# An antibody against a YtkA-like domain, edit by edit

The surface our antibody covers is a short helical turn, the histidine-containing stretch beside it, and neighbouring strands and loops with a mix of charged and nonpolar side chains. It belongs to a YtkA-like domain-containing protein from Stappiaceae, and our sequence may be just one domain of it.

Here is the target: MTGNIAKAICFVAVTPFLSAAPAFADCGDETGLLIKGDTAVLHATPPPSALEVGEPFALTLEICEAAAGMEVIRLNARMPAHGHGMNYEPELSRLDDGRYLAEGMLLHMPGEWEFVVDVRSSDQSERLTAAVDLKP

And here is the starting antibody Fv: VH: EVQLVQSGAEVKKPGSSVKVSCKASGYTFDEEASHWVRQAPGQGLEWIGEIDSEYGATNYNQKFKDRATLTVDKSTSTAYMELSSLRSEDTAVYYCARTYYDEELKKARFIWGQGTLVTVSS VL: DIQMTQSPSSVSASVGDRVTITCKASQGLFGDVAWYQQKPGKSPKLLIYADGKLGSGVPSRFSDSGSGTDFTLTISSLQPEDFATYFCQQTDFLPFTFGGGTKVEIK

Predicted complex (target, then binder):
């Protein structure tokens, strides 16, 4: 991760990116959450609608799209507008079938959360995110 | 641009309570959080807790959860921190800090109040 | 709680010196640490946050580096107004935790 990605985007052309690529939704059922980066896609269950403020839960993560050899290294949840993450880091483990399990997740406040997942291979790394709105 | 102005210094006796205010000006209050941090003389900074402006939800450092109470008054853009059962070791400068969320960077930074000295002595 | 171990606790330096301050986190962090300057009787002043972004009005002689558990603040050429206490803050997990501080003093 290069901590110096300058935001020197100084061009005038307003061009909407068309991202209609079929890189989405190759993972399992539609009752989960897609967590996306520039190239990698994960599918997480249970979906956000099953989450409650202050109730511990686990996420199961499946890699949908990624370069060969990509592994999930870390997962966190944070509240961008509050400037913090969870009280405790979840325990991440790899399952026999290649999925990952993040245990000990707890979203302690209502509001907008962001899941943040770091993936890495020998050649590259990527940070994937997905927004979750948690009602009281 | 954004300013946080805290209430003035207080001298308190052991066993009493103190309530510190933190008024924001320069922008409208909405989804941000207010954080409270203290600094005892000659010591580092210690996070007390946070309160969400939208829902009033609180989260406390376990050390303070039984004695600290955070509240907000949206109509005056003012956050409050009350600390009860004061002891001499609670003598510290108490700071409020509010997040300013930069939508372009997707990052928050903290704006700090000027601090409020609370002295607890008999 | 994540412990932030800051070193050194103090530095005696002259104007023009290069000063380096380090923070070590007790576990790996997702993001960078924030760095603050504090003068006696004043609230902390944000120097550097998220991805090396300088706070408002902070001169370019301040920079940071590091990732994971090891983080560094550098003052490339110390100025008279830089004599102060400096500390780091991690924001990945609650409670927020801060380094113990480094006092930069006139030699």
């Amino acid at each position: 991760m290069t901590g110096n990605i300058a935001k020197a985007i100084c061009f005038v052309a307003v061009t909407p990116f068309l991202s209609a690529a079929p890189a989405f939704a190759d993972c399992g059922d539609e009752t989960g959450l897609l967590i996306k980066g520039d190239t990698a896609v994960l599918h997480a269950t249970p979906p956000p609608s099953a989450l409650e403020v202050g109730e511990p839960f686990a996420l199961t993560l499946e890699i949908c799209e990624a370069a060969a050899g990509m592994e999930v290294i870390r997962l966190n949840a944070r509240m961008p507008a509050h400037g913090h993450g969870m009280n405790y880091e979840p325990e991440l483990s790899r399952l026999d079938d290649g999925r990952y399990l993040a245990e000990g997740m707890l979203l302690h406040m209502p509001g907008e959360w962001e899941f943040v997942v770091d993936v890495r291979s020998s050649d590259q790394s990527e940070r994937l995110t997905a927004a979750v709105d948690l009602k009281p | 641009e954004v300013q946080l102005v805290q209430s003035g210094a207080e001298v308190k006796k052991p066993g009493s309570s103190v309530k510190v205010s933190c008024k924001a000006s320069g922008y409208t209050f909405d989804e941000e959080a207010s954080h409270w941090v203290r600094q005892a003389p000659g010591q580092g900074l210690e996070w007390i807790g946070e309160i969400d402006s939208e829902y009033g939800a609180t989260n406390y450092n376990q050390k303070f959860k039984d004695r600290a109470t955070l509240t907000v008054d949206k109509s005056t853009s003012t956050a409050y921190m009350e600390l009860s059962s004061l002891r001499s070791e609670d003598t510290a400068v108490y700071y409020c800090a509010r997040t300013y969320y930069d939508e372009e960077l997707k990052k928050a930074r903290f704006i700090w109040g000027q601090g409020t000295l609370v002295t607890v002595s008999s | 709680d994540i412990q932030m171990t800051q070193s050194p606790s103090s530095v005696s330096a002259s104007v023009g010196d290069r000063v380096t301050i380090t923070c070590k986190a007790s576990q790996g962090l997702f993001g960078d640490v924030a760095w603050y300057q504090q003068k006696p009787g004043k609230s902390p002043k944000l120097l550097i946050y998220a991805d090396g972004k300088l706070g408002s009005g902070v001169p370019s002689r301040f920079s940071d580096s590091g990732s994971g558990t090891d983080f560094t603040l550098t003052i490339s050429s110390l100025q008279p107004e830089d004599f102060a206490t400096y500390f780091c803050q991690q924001t990945d997990f609650l409670p927020f935790t801060f380094g113990g501080g480094t006092k930069v003093e006139i030699k």

Every structure and binding effect here comes from computation rather than measurement. Numbering is sequential along each chain. Antibody residues are marked heavy-chain or light-chain, and all others are the target's. Each design is built on, and compared with, the best so far, which we call the template.

## Around the helical turn

We begin in CDR-H3 with heavy-chain T99L, which is predicted to impair binding. The threonine hydrogen-bonds to the backbone of A81 and rests against H82. Leucine touches A81, H82 and G83 but has no hydroxyl, so the added packing probably cannot repay the lost bond.

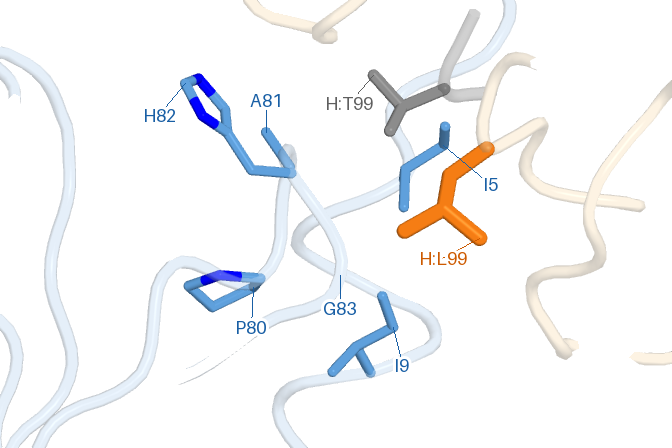
Heavy-chain T99L beside target A81, H82 and G83, with the old side chain gray, the new one orange and target residues blue. These views use one predicted model apiece and draw its polar contacts as dashes; the text follows the consensus of the predictions, so the two can differ.

With heavy-chain F110Y, in the same loop, the modelled interaction also gets weaker. Phenylalanine only grazes H82 and G83, while tyrosine hydrogen-bonds to the G83 backbone. Perhaps burying the hydroxyl costs more than that bond returns.

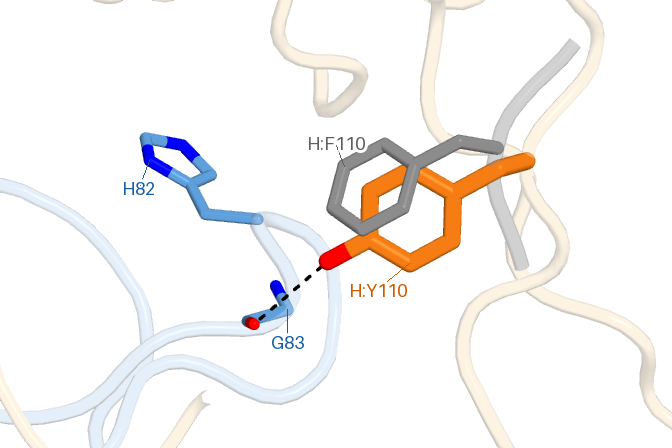
Heavy-chain F110Y beside target H82 and G83.

Now take heavy-chain A33Y and A57Y with light-chain L94W. Predicted binding is severely impaired. In the template, the alanines sit against H82 and P110 respectively, and the leucine contacts H84 and N87 while its backbone bonds to that of M86. Afterwards the antibody cannot be placed reliably. The large rings may crowd the interface, but we cannot blame any one.

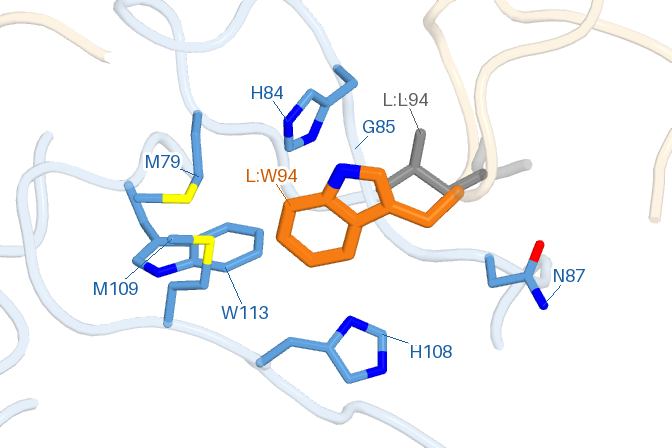
Light-chain L94W among target H84, N87, H108 and M109.

Light-chain T91Y, in CDR-L3, leaves predicted binding about the same. Either residue only brushes G83, H84 and G85. New contacts appear elsewhere, including a salt bridge from light-chain D32 to R78, without a net benefit.

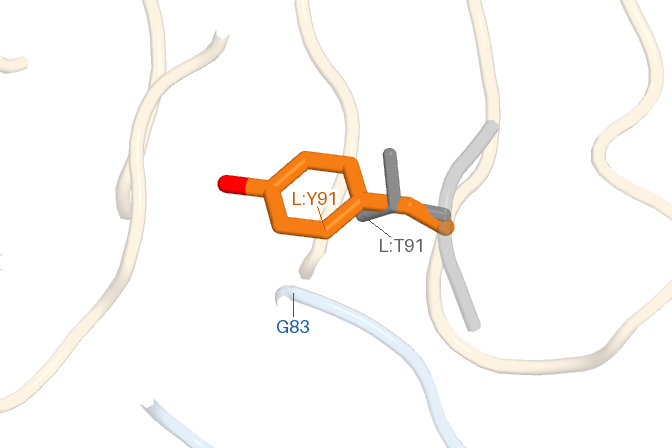
Light-chain T91Y near target G83.

## The histidines and their flanking prolines

Pairing heavy-chain N59D with light-chain F96G weakens the modelled interaction. In CDR-H2, the asparagine hydrogen-bonds to N87 and H108, and aspartate keeps only H108. In CDR-L3, glycine gives up the ring's packing against G83 and H84, and the backbone bond to G85 shifts from light-chain D92 to light-chain T91. Either edit could be responsible.

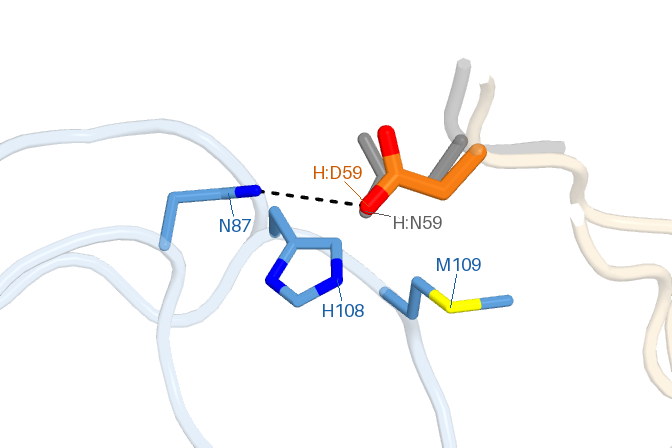
Heavy-chain N59D with target N87, H108 and M109.

Heavy-chain E50R and L105H, together with light-chain G28L, are predicted to impair binding greatly. The CDR-H2 glutamate hydrogen-bonds to H82 and H84 and lies against M109, whereas the other two positions hardly engage the target. No dependable bound structure emerges. We might suspect the charge reversal, though this design does not isolate it.

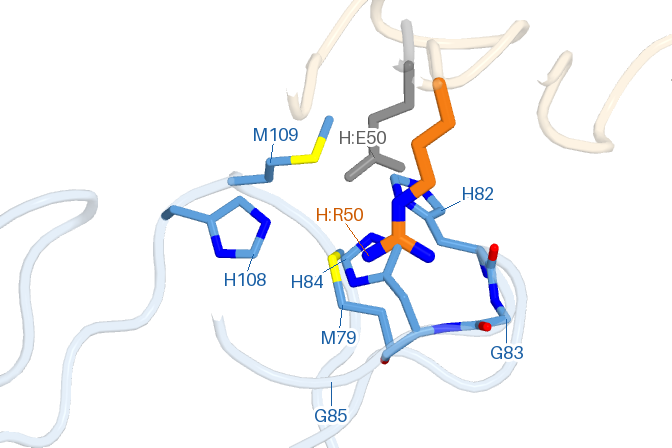
Heavy-chain E50R laid onto the template's pose, near target H82, H84 and M109.

Heavy-chain L105I makes no real difference to predicted binding. Neither side chain holds a steady target contact from this CDR-H3 position, which probably explains the indifference.

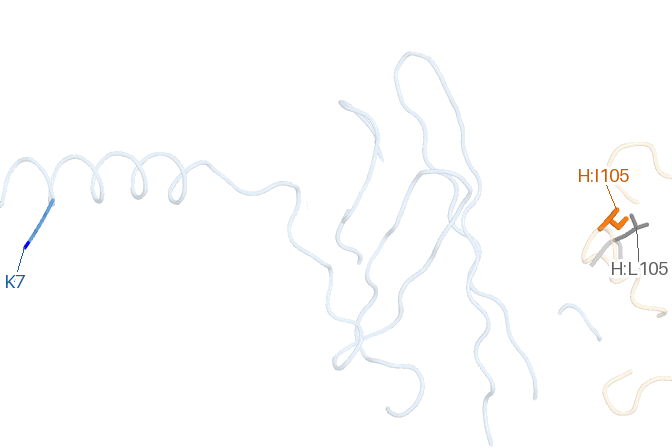
Heavy-chain L105I with target K7.

For heavy-chain Y101F, also in CDR-H3, the modelled interaction holds level. Tyrosine lies against P80 and A81, and phenylalanine retains P80, so the hydroxyl seems dispensable. Heavy-chain E31 also comes close to the similarly charged E112.

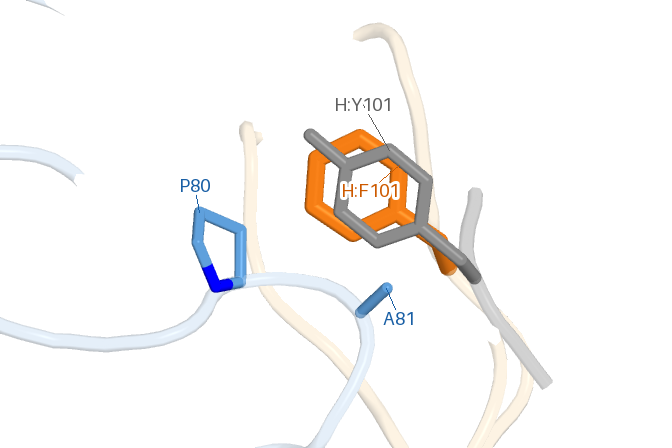
Heavy-chain Y101F beside target P80 and A81.

Back in CDR-H2, heavy-chain A57V is predicted to leave binding unchanged. Valine keeps alanine's contact with P110 and adds M109, while heavy-chain D52 trades H82 for M109. There appears to be room for a little more bulk, but no reward.

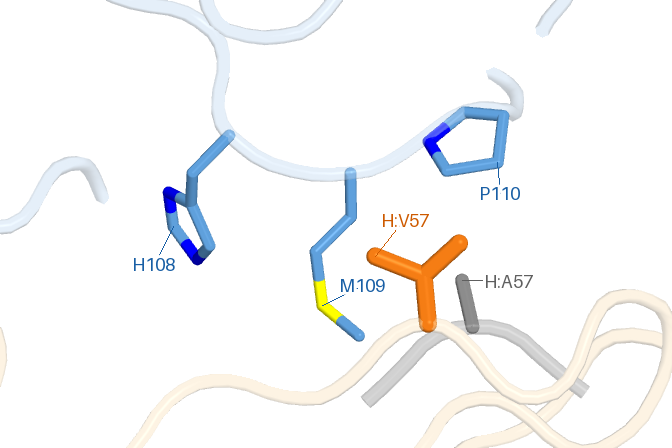
Heavy-chain A57V beside target H108, M109 and P110.

What about heavy-chain E50N alone? The modelled interaction gets far weaker, and no reliable pose remains. Asparagine is shorter and neutral, so it probably cannot reproduce glutamate's bonds to H82 and H84. A need for that carboxylate would fit the arginine design too.

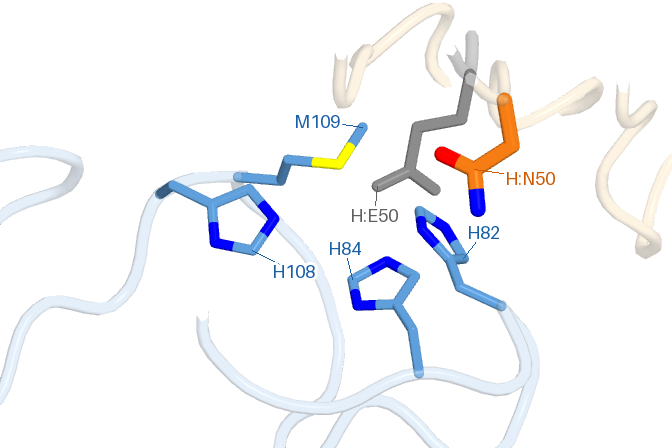
Heavy-chain E50N laid onto the template's pose, near target H82, H84 and M109.

Heavy-chain Y101L is predicted to improve binding, and this design replaces the starting antibody as our template. Leucine covers P80 and A81, as tyrosine does. Heavy-chain E31 again approaches E112, but now heavy-chain K106 forms a salt bridge to that target glutamate. Since phenylalanine changes little, a smaller aliphatic side chain may let the loop settle more favorably than either ring.

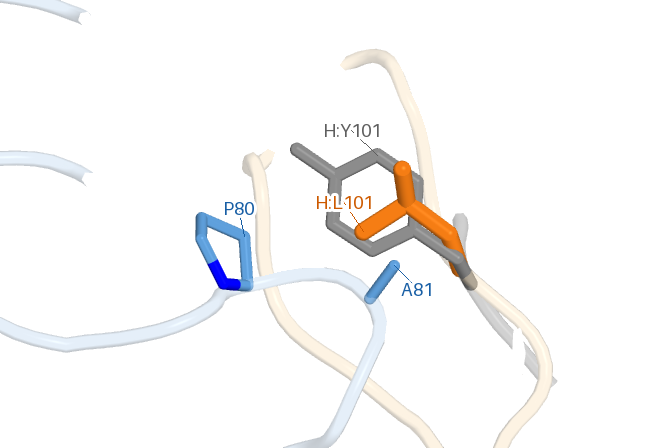
Heavy-chain Y101L beside target P80 and A81.

Add heavy-chain F29S and D52S, and the modelled interaction gets stronger, so both join the template. The first position, in CDR-H1, has no lasting target contact before or after. At the second, in CDR-H2, aspartate presses against H82, while serine only skims H82 and M109. Removing a charge near heavy-chain E50 might help, as might a change in CDR-H1 shape, but the contacts don't settle it.

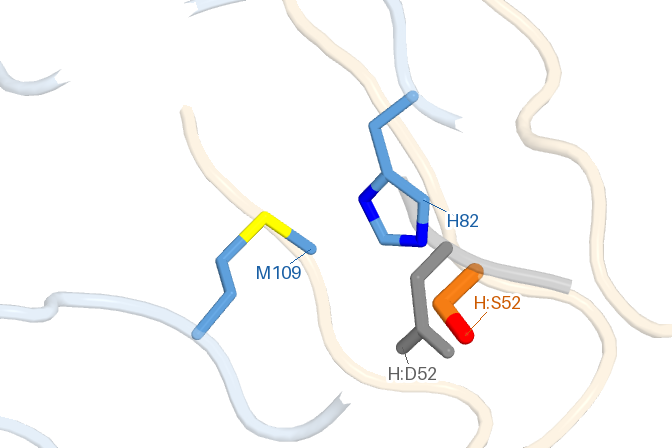
Heavy-chain D52S near target H82 and M109.

## The glycine stretch and neighbouring strands

Light-chain T91S has little effect on predicted binding, and the template stays. Serine makes a backbone-to-backbone hydrogen bond with G85, which threonine only brushes. Other light-chain contacts form with N76 and E89, but the backbone bonds from light-chain G28 and L29 to R74 disappear. These changes may cancel.

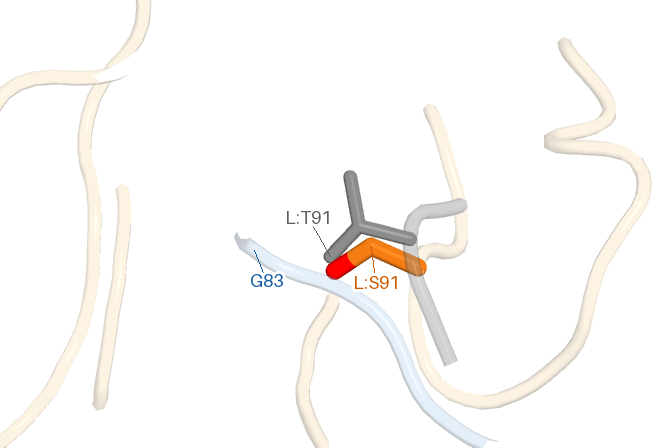
Light-chain T91S near target G83.

Light-chain F96L strengthens the modelled interaction and is carried forward. Leucine scarcely reaches G83 and H84, where the ring packs. Meanwhile light-chain T91 gains the backbone bond to G85, and light-chain L94 gains contact with N87. A medium-sized side chain may seat CDR-L3 better without the gap glycine would leave, although we see glycine only alongside another edit. The G85 bond alone is no explanation, since it also appears in designs that do not improve.

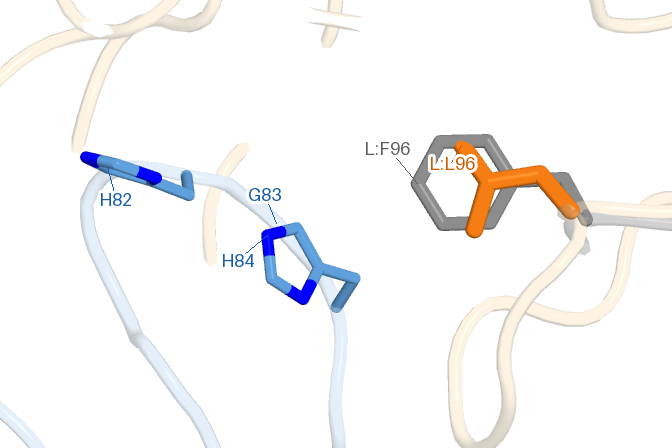
Light-chain F96L beside target H82, G83 and H84.

With heavy-chain K106N, predicted binding stays level, so we keep the lysine. In this template it only grazes R78, P80 and E114. Asparagine rests on P80 and hydrogen-bonds to E114, and heavy-chain A108 gains a backbone bond to P80. The contacts don't tell us why this brings no benefit.

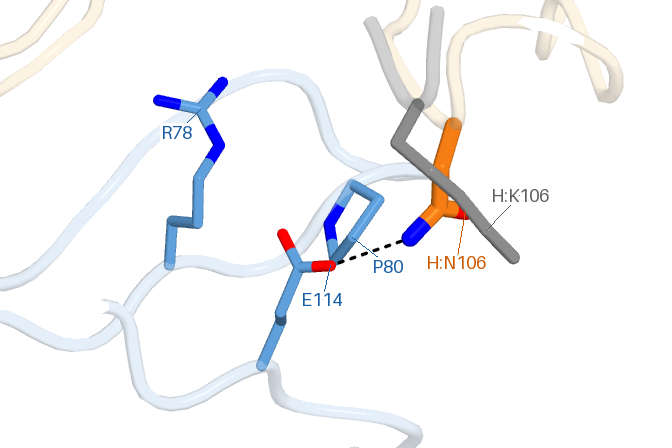
Heavy-chain K106N with target R78, P80 and E114.

Light-chain F93T is predicted to impair binding and is set aside. The CDR-L3 ring lies across Y88 and E89, whereas threonine contacts N87 and Y88. In CDR-L1, light-chain G28 loses its bond to R74, and light-chain F30 trades E89 for V116. The ring may therefore both cover the target and support the neighbouring loop.

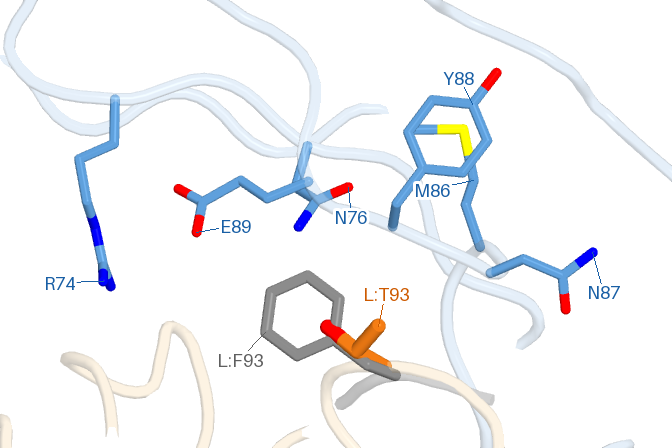
Light-chain F93T among target R74, N87, Y88 and E89.

Combining heavy-chain E32D with light-chain D32N and T91S makes the modelled interaction stronger, and all three are kept. The heavy-chain residue only skims A81 and H82 either way, and light-chain S91 preserves the backbone bond to G85. Light-chain N32 now lies against R78, where the aspartate has no steady contact. Light-chain D92 gives up its G85 bond for a backbone bond to N76 and a salt bridge with R78, while light-chain F30 shifts its packing from E89 to R127. Removing one acid may let another pair with R78, but we cannot credit a single edit.

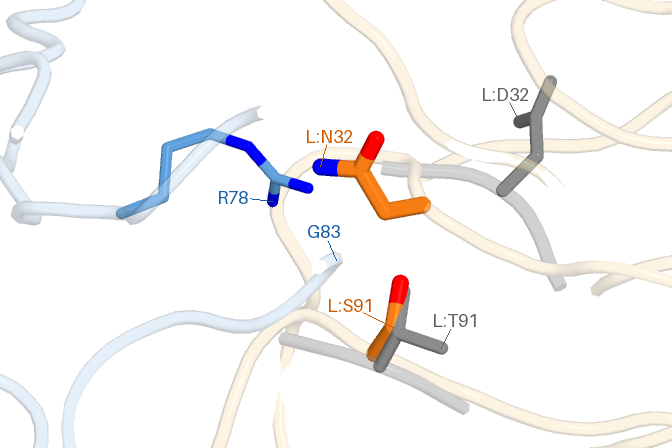
Light-chain T91S and D32N with target R78 and G83.

## The whole interface

That design is the best overall, and it is predicted to bind far better than the start. It carries heavy-chain F29S, E32D, D52S and Y101L, with light-chain D32N, T91S and F96L.

Here is its sequence: VH: EVQLVQSGAEVKKPGSSVKVSCKASGYTSDEDASHWVRQAPGQGLEWIGEISSEYGATNYNQKFKDRATLTVDKSTSTAYMELSSLRSEDTAVYYCARTYLDEELKKARFIWGQGTLVTVSS VL: DIQMTQSPSSVSASVGDRVTITCKASQGLFGNVAWYQQKPGKSPKLLIYADGKLGSGVPSRFSDSGSGTDFTLTISSLQPEDFATYFCQQSDFLPLTFGGGTKVEIK

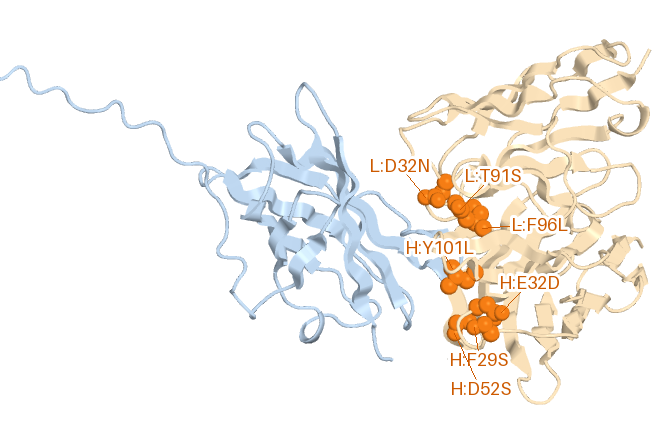
The final complex, with the target pale blue, the antibody pale orange and side chains that differ from the start as orange spheres.

So what does this target want? At the centre, the predictions favor well-placed polar groups: heavy-chain E50 bonding to H82 and H84, and heavy-chain T99 bonding to the A81 backbone. Heavy-chain H35 and N59 add hydrogen bonds to the H82 backbone and to H108 respectively.

Around that centre, they favor leucine over an aromatic ring at heavy-chain 101, by P80 and A81, and at light-chain 96, by G83 and H84. Farther out, they prefer phenylalanine to threonine at light-chain 93, over Y88 and E89. The favored model also pairs the CDR-L3 backbone with G85 and M86, lays light-chain F30 along R74 to N76, and meets R78 with neutral light-chain N32 and acidic light-chain D92.

The predictions argue against replacing heavy-chain E50, trading the heavy-chain T99 hydroxyl for nonpolar bulk, adding a hydroxyl at heavy-chain 110, or putting large rings at heavy-chain 33 and 57 and light-chain 94 together. On this surface, they favor keeping the polar anchors and fitting moderately sized side chains around them.